Designing a nanobody against a PIN domain protein

A surface that mixes exposed hydrophobic side chains with charged ones poses a double problem: a binder must cover the nonpolar groups while replacing the water it strips from the polar ones. The target here, a PIN domain-containing protein from Verrucomicrobiota, has such a surface. Every structure and binding outcome below is computed, not measured.

Target sequence: MRLLDSNVVIYATQPSNAWLRGDMLSQPFAISQATRVEVLGWHRITPEDLRDLETFLEAGILLSITDAIADRAMRLRQEKKMSLGDAFIAATALEFDCELVTRNTDDYKHIAGLRLLNPFDQMPAALS

Starting nanobody: QVQLVESGGGSVQAGGSLRLSCAASGSTSGIIAMAWFRQAPGKGREGVAVIFVNTYYADAVKGRFTISQDNAKNTLYLQMNSLKPEDTAMYYCAARLSLSSSPGLLEEEAYEYWGQGTQVTVSS

Here is the predicted structure of the unmutated complex.
């Protein structure tokens, strides 16, 4: 199962990335509650952006932040500087055995056992 | 480290059109929004247009300017039509990497990376 990071959620809702939205919707995908809070809870979010993001996220599986996920996120941040959001997303992917979909794989390469997919490595050149 | 380089500025008569480009390079994978700002002589830098989930425009340019992007080329565009002398300014490309800060999409404080600007001059 594929877990989307916060940036991939944003990219997938952008009109210029219809190919990415189609690819994400073609298979089951998950998001962390941390992603939902980060993206939908932004203080300055507009009603239009909120609606578009909510519509996309309704197609996904929402994964709860369990005690095990929080414990792992804590350890990940102790090992290397990571944002709170990134640590929760990585911990969620490890605990649920997900492939983490991210454009920024370098931020996660240090984490043993975490499978990474950059969907932009497969972007069709003709659809720029 | 993100580098932004604007091009396409120049001089044009009122009513004319220009298309600005901004090439992004370096560690661009974290960019979540890109925007155009402008600064007229003696004034502060103001937001013009932004692409986030949707596009947003300053009131002064709505209906005349169109922001777009080409993700394959990491390039941001600003199509400027029906130009007015009041549009004369240095135009800057800017990139935002995080929603963790409070500033809105057209506020300069929201943007971590900036180009050096391209001059647009509109004569009457």
């Amino acid at each position: 199962m594929r877990l989307l990071d916060s940036n991939v959620v944003i990219y997938a809702t952008q009109p210029s990335n219809a190919w990415l939205r189609g690819d994400m919707l073609s298979q089951p995908f998950a998001i962390s509650q941390a992603t939902r809070v980060e993206v939908l809870g932004w203080h300055r979010i507009t009603p239009e952006d909120l609606r578009d993001l909510e519509t996309f996220l309704e197609a996904g599986i929402l994964l709860s932040i369990t005690d095990a996920i929080a414990d792992r996120a804590m350890r990940l941040r102790q090992e290397k500087k990571m944002s709170l959001g990134d640590a929760f997303i990585a911990a969620t992917a490890l605990e649920f055995d997900c492939e983490l979909v991210t454009r920024n794989t370098d931020d996660y390469k240090h984490i043993a056992g975490l499978r990474l997919l950059n969907p932009f490595d497969q972007m069709p050149a003709a659809l720029s | 480290q993100v580098q932004l380089v604007e091009s396409g500025g120049g001089s044009v008569q009122a009513g004319g059109s220009l298309r600005l480009s901004c090439a992004a390079s370096g560690s661009t994978s974290g960019i979540i929004a890109m925007a155009w700002f402008r600064q007229a002589p003696g004034k502060g830098r103001e937001g013009v247009a932004v692409i986030f989930v949707n596009t947003y425009y300053a009131d002064a340019v709505k209906g005349r300017f169109t922001i777009s992007q080409d993700n394959a080329k990491n390039t941001l565009y600003l199509q400027m039509n029906s130009l007015k002398p009041e549009d004369t300014a240095m135009y800057y490309c800017a990139a935002r990497l995080s929603l963790s800060s409070s500033p809105g999409l057209l506020e300069e404080e929201a943007y971590e990376y900036w180009g050096q600007g391209t001059q647009v001059t509109v004569s009457s």

Each step mutates the running best, initially this nanobody. Residues belong to the binder unless marked as the target's.

Step 1 is Gly30→Ala + Glu107→Gly. Gly30 in CDR1 grazes target Asn7 and Tyr11, and Glu107 in CDR3 forms a salt bridge with target Arg44. Predicted affinity falls sharply, and no reliable complex emerges. Losing the charge pair may contribute, but neither mutation is tested alone.

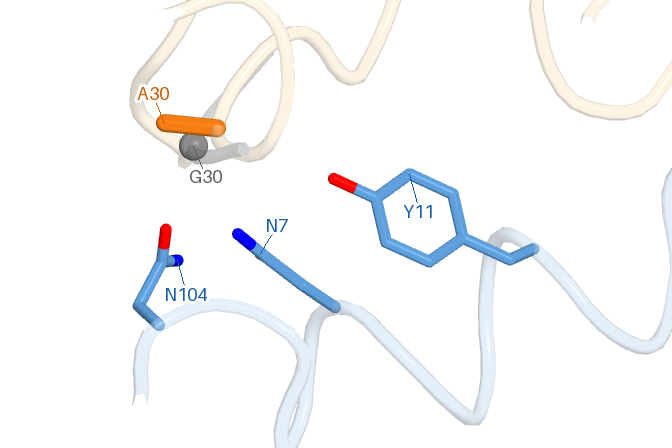
Gly30→Ala near target Asn7, Tyr11 and Asn104, with the old residue gray, the new orange and the target blue. Each close-up shows one of several predicted models, with close polar atoms joined by dashes; a bond that most other predictions lack is treated as absent in the text.

Step 2, Phe52→His + Asn54→His, alters CDR2. Phe52 packs against target Ile10, Trp42 and Asp49, while Asn54 hydrogen-bonds to target Asp49 and Asp52. Predicted binding is greatly reduced, leaving the nanobody's placement uncertain. Histidine may reproduce neither phenylalanine's hydrophobic face nor asparagine's bonding geometry.

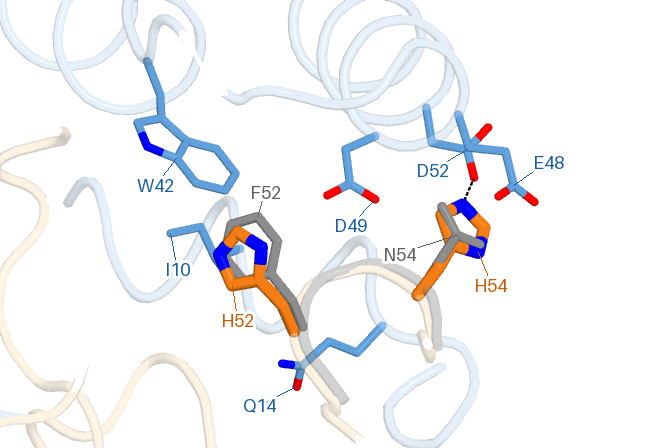
Phe52→His + Asn54→His with target Ile10, Trp42, Asp49 and Asp52.

Step 3 is Tyr56→Pro + Gly104→Arg. Tyr56 in CDR2 rests on and hydrogen-bonds to target Thr46 and Asp49; Gly104 in CDR3 skims target Trp42 and Arg44. Predicted affinity falls steeply. Neither new residue holds a contact, and Glu107's salt bridge disappears, suggesting disruption of both loops.

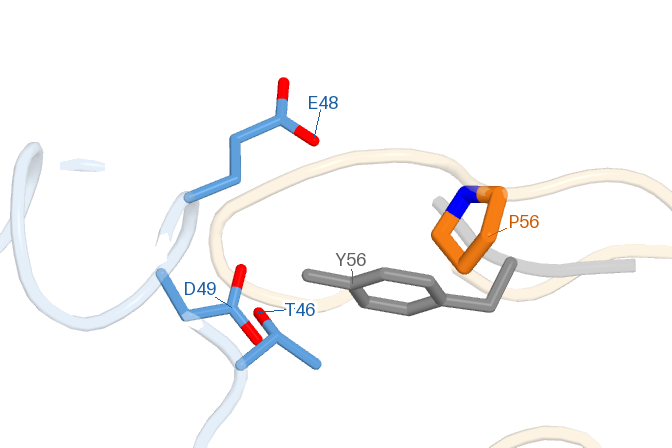
Tyr56→Pro with target Thr46, Glu48 and Asp49.

Step 4 makes Ile31→Gly + Asn54→Tyr. In CDR1, Ile31's backbone bonds to target Tyr11, while Asn54 engages the target aspartates. Predicted binding is much reduced. Tyr54 reaches target Glu48 and Asp52 but not Asp49, and positions 29 and 31 lose their backbone bonds to target Tyr11. Either loss could matter.

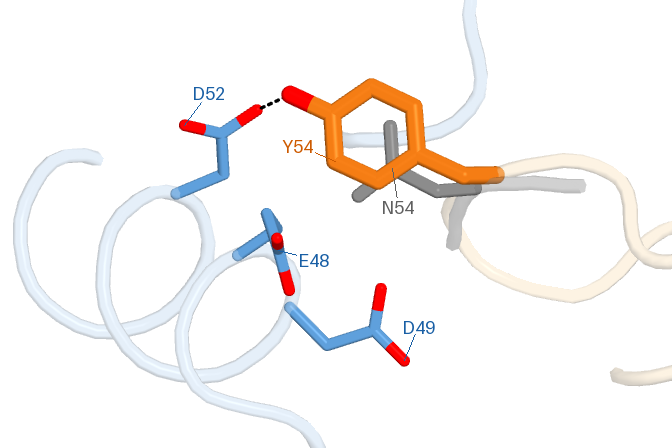
Asn54→Tyr with target Glu48, Asp49 and Asp52.

Step 5, Val53→Ile + Asn54→Thr, changes a CDR2 valine lying against target Asp49 and Leu53, along with its aspartate-binding neighbor. A large fall in predicted affinity follows, with no dependable pose. Both substitutions are chemically mild, so this segment may be sensitive to shape.

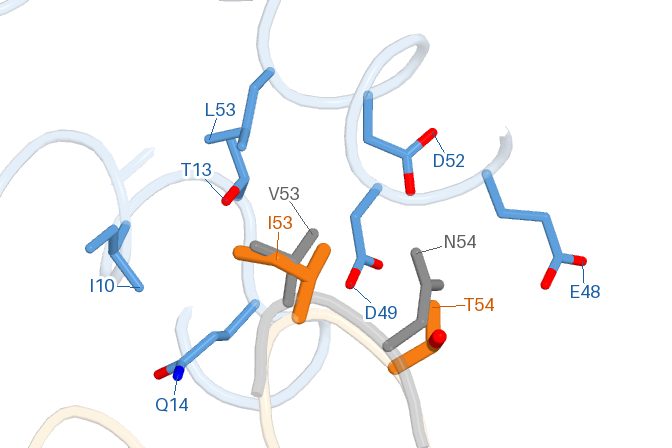
Val53→Ile + Asn54→Thr with target Asp49, Asp52 and Leu53.

Step 6 is Val53→Tyr + Leu99→Trp. Val53 meets target Asp49 and Leu53, and Leu99 in CDR3 leans on target Trp42. Predicted binding is severely reduced, and the complex cannot be modelled confidently. One or both rings may be too bulky.

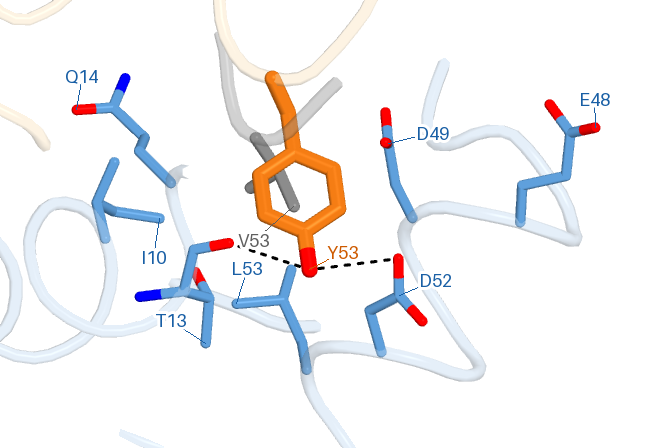
Val53→Tyr with target Ile10, Thr13, Asp49 and Leu53.

Step 7 combines Phe52→Arg + Ser101→Val. Phe52 covers target Ile10 and Trp42, and Ser101 in CDR3 makes a backbone hydrogen bond with that tryptophan. Predicted affinity falls a long way, with no trustworthy arrangement. Placing a charge against hydrophobic side chains is a plausible cost.

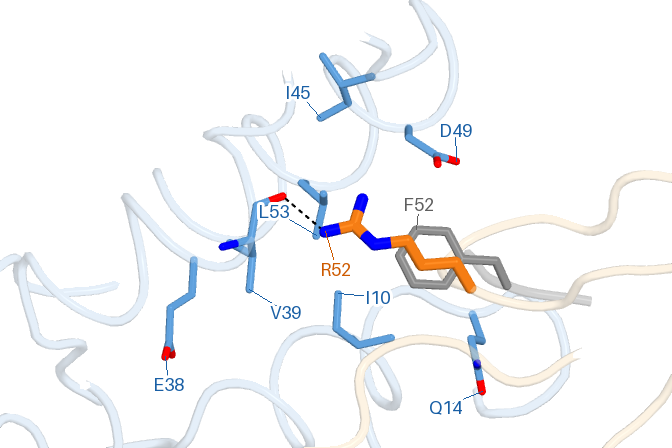
Phe52→Arg with target Ile10, Glu38, Val39 and Asp49.

Step 8 is Gly104→Leu, at the glycine that skims target Trp42 and Arg44. Predicted binding is reduced. Leucine packs against target Arg44 and Ser102 gains contacts, but Glu107's salt bridge and Ser101's backbone bond vanish. The added packing apparently does not repay those losses.

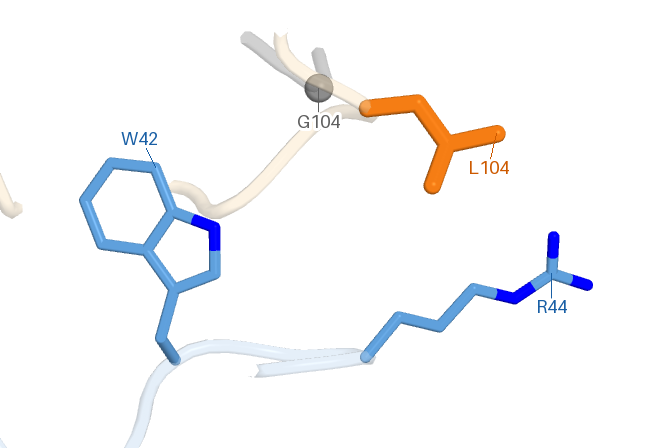
Gly104→Leu with target Trp42 and Arg44.

Step 9 is Thr28→Ile + Pro103→Ala. Thr28 in CDR1 has no persistent contact, and Pro103 in CDR3 only brushes target Trp42 and Arg44. Predicted affinity rises, and both mutations enter the running best. Ile28 grazes target Arg103, while Ala103 touches what proline did. These contacts do not explain the gain.

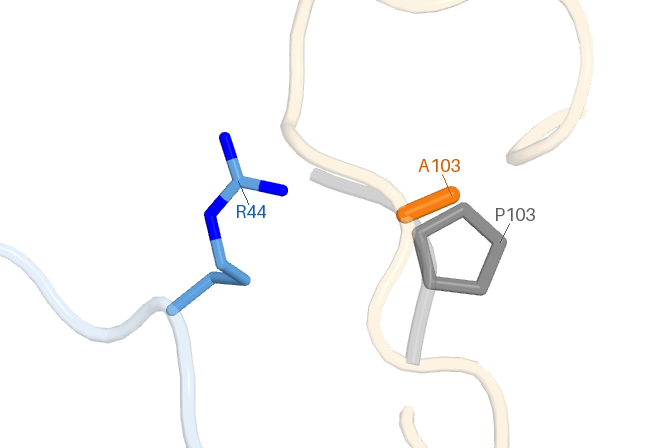
Pro103→Ala with target Arg44.

Step 10 makes Gly30→Gln + Phe52→Ser. Gly30 lies near target Asn7 and Tyr11, and Phe52 against target Ile10 and Trp42. Predicted binding is greatly reduced, and no convincing pose remains. Serine probably leaves the hydrophobic patch uncovered, though glutamine may also interfere.

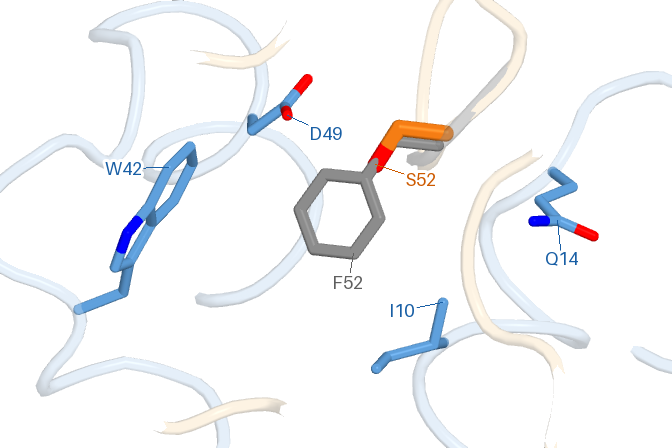
Phe52→Ser with target Ile10, Gln14, Trp42 and Asp49.

Step 11 is Gly30→Ser + Ser100→Asp. Gly30 lightly touches target Asn7 and Tyr11; Ser100 in CDR3 has no steady partner. Predicted binding is improved, and both mutations are kept. Ser30 hydrogen-bonds to target Asn104, while Asp100 finds no lasting contact. The new bond is a likely reason, although the added charge could contribute.

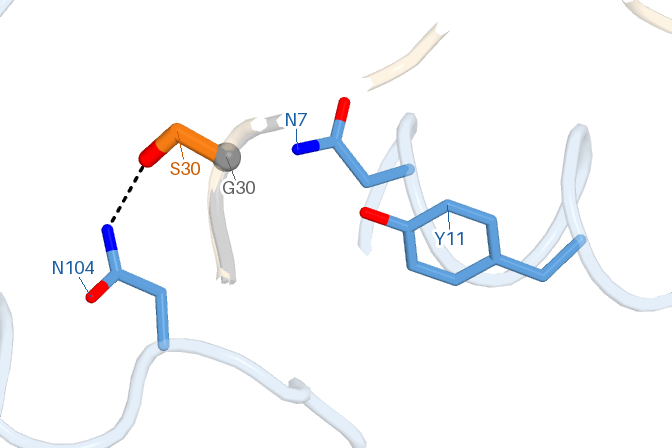
Gly30→Ser with target Asn7, Tyr11 and Asn104.

Step 12 is Tyr56→Phe + Ala103→Ser. Tyr56 bonds to target Thr46 and Asp49, and Ala103 brushes target Trp42 and Arg44. Predicted affinity falls sharply. Phe56 keeps the packing without the hydrogen bonds, and Ser103 stays peripheral, pointing to the missing tyrosine hydroxyl without isolating it.

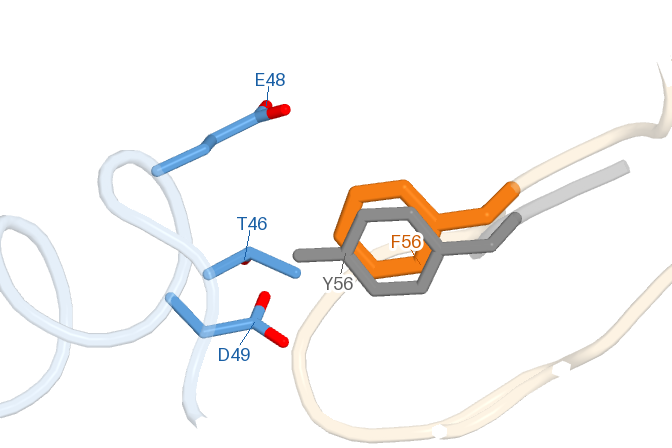
Tyr56→Phe with target Thr46, Glu48 and Asp49.

Step 13, Leu99→Phe + Asp100→Leu, replaces the leucine on target Trp42 and its unengaged neighbor. The result is a large reduction in predicted binding. Phe99 lies instead against target Ser6, Ile10, Glu38 and Val39, Leu100 stays unengaged, and Ile32 in CDR1 leaves target Ile10. The ring may displace more useful packing.

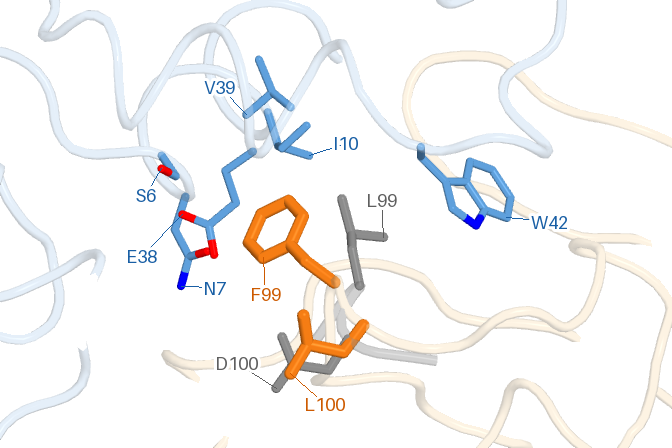
Leu99→Phe + Asp100→Leu with target Ile10, Glu38, Val39 and Trp42.

Step 14 is Tyr56→Trp + Leu99→Arg. Tyr56 engages target Thr46 and Asp49, and Leu99 meets target Trp42. Predicted affinity falls steeply. Arg99 bonds to target Asn7 and pairs with target Glu38, but Trp56 holds no contact, and both position 99 and Phe52 leave target Trp42. A new salt bridge seems insufficient compensation.

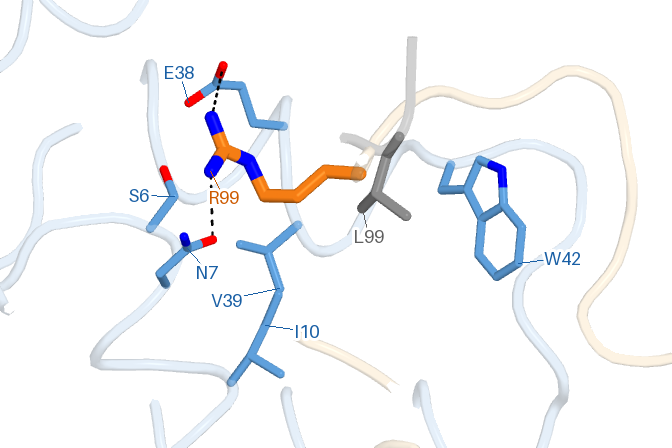
Leu99→Arg with target Asn7, Ile10, Glu38 and Trp42.

Step 15 makes Ile32→Val + Ser102→Gly. Ile32 touches target Asn7 and Ile10; Ser102 rests on target His43 and makes a backbone bond with target Arg44. Predicted binding is reduced. Packing against target Asn7 and His43 is lost, as is Ser30's bond to target Asn104, though Ser29 gains a backbone bond. The smaller residues may loosen the fit.

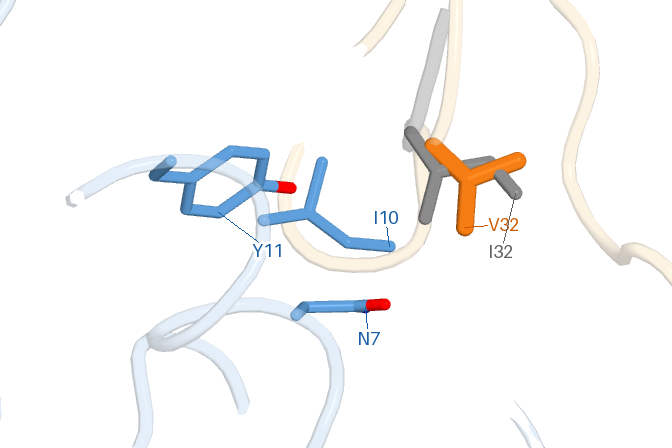
Ile32→Val with target Asn7, Ile10 and Tyr11.

Step 16 is Ser29→Gly in CDR1. Ser29 packs against target Arg103 and Asn104, bonding to the latter and, through its backbone, to target Tyr11. Predicted affinity rises, making this the running best. Gly29 forms backbone hydrogen bonds with target Asn7, Tyr11 and Asn104. Removing the side chain probably lets the main chain settle closer.

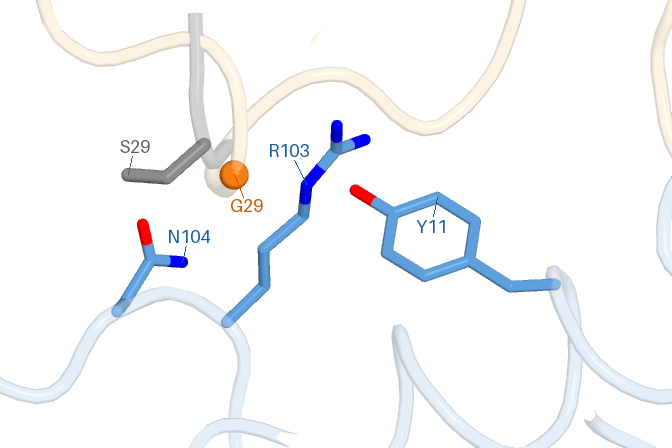
Ser29→Gly with target Tyr11, Arg103 and Asn104.

Step 17 is Val53→Leu + Leu99→Tyr. Val53 sits against target Asp49 and Leu53, and Leu99 against target Trp42. Predicted binding is much reduced. The new leucine also reaches target Ile10 and Thr13, while Tyr99 exchanges target Trp42 for the region around target Ser6 and Glu38. Ile32's packing on target Ile10 and Asn54's backbone bond to target Asp49 are lost, suggesting crowding.

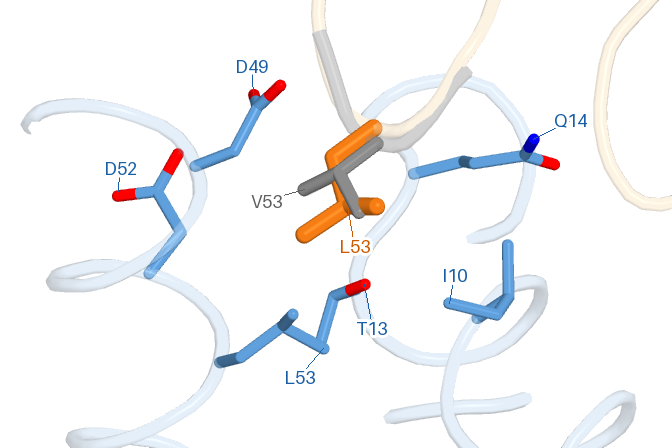
Val53→Leu with target Ile10, Thr13, Asp49 and Leu53.

The best design overall comes from step 16 and carries Thr28→Ile + Ser29→Gly + Gly30→Ser + Ser100→Asp + Pro103→Ala. Its predicted binding is greatly improved over the start, with a confidently modelled interface.

Final nanobody: QVQLVESGGGSVQAGGSLRLSCAASGSIGSIIAMAWFRQAPGKGREGVAVIFVNTYYADAVKGRFTISQDNAKNTLYLQMNSLKPEDTAMYYCAARLSLDSSAGLLEEEAYEYWGQGTQVTVSS

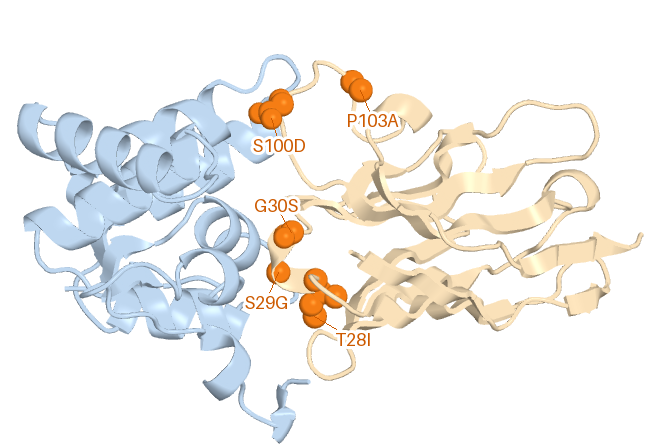
The final complex, with the target pale blue, the binder pale orange and side chains that differ from the start as orange spheres.

Against this target, the predictions favor a CDR1 that hydrogen-bonds to target Asn7, Tyr11 and Asn104, with glycine at 29, a small polar serine at 30, and Ile32 covering target Ile10. In CDR2 they favor hydrophobic Phe52 against target Ile10 and Trp42, compact Val53, and the hydrogen-bond donors Asn54 and Tyr56 facing the acidic helix. In CDR3 they favor Leu99 and Leu105 on target Trp42, glycine at 104, and acidic Glu107 opposite target Arg44.

Most of these preferences are inferred from paired mutations, and Leu105's from contacts alone. Within that limit, the predictions disfavor polar replacements at 52, loss of the hydroxyl at 56, and extra bulk at 53, 99 or 104, where new contacts tend to come at the expense of existing ones.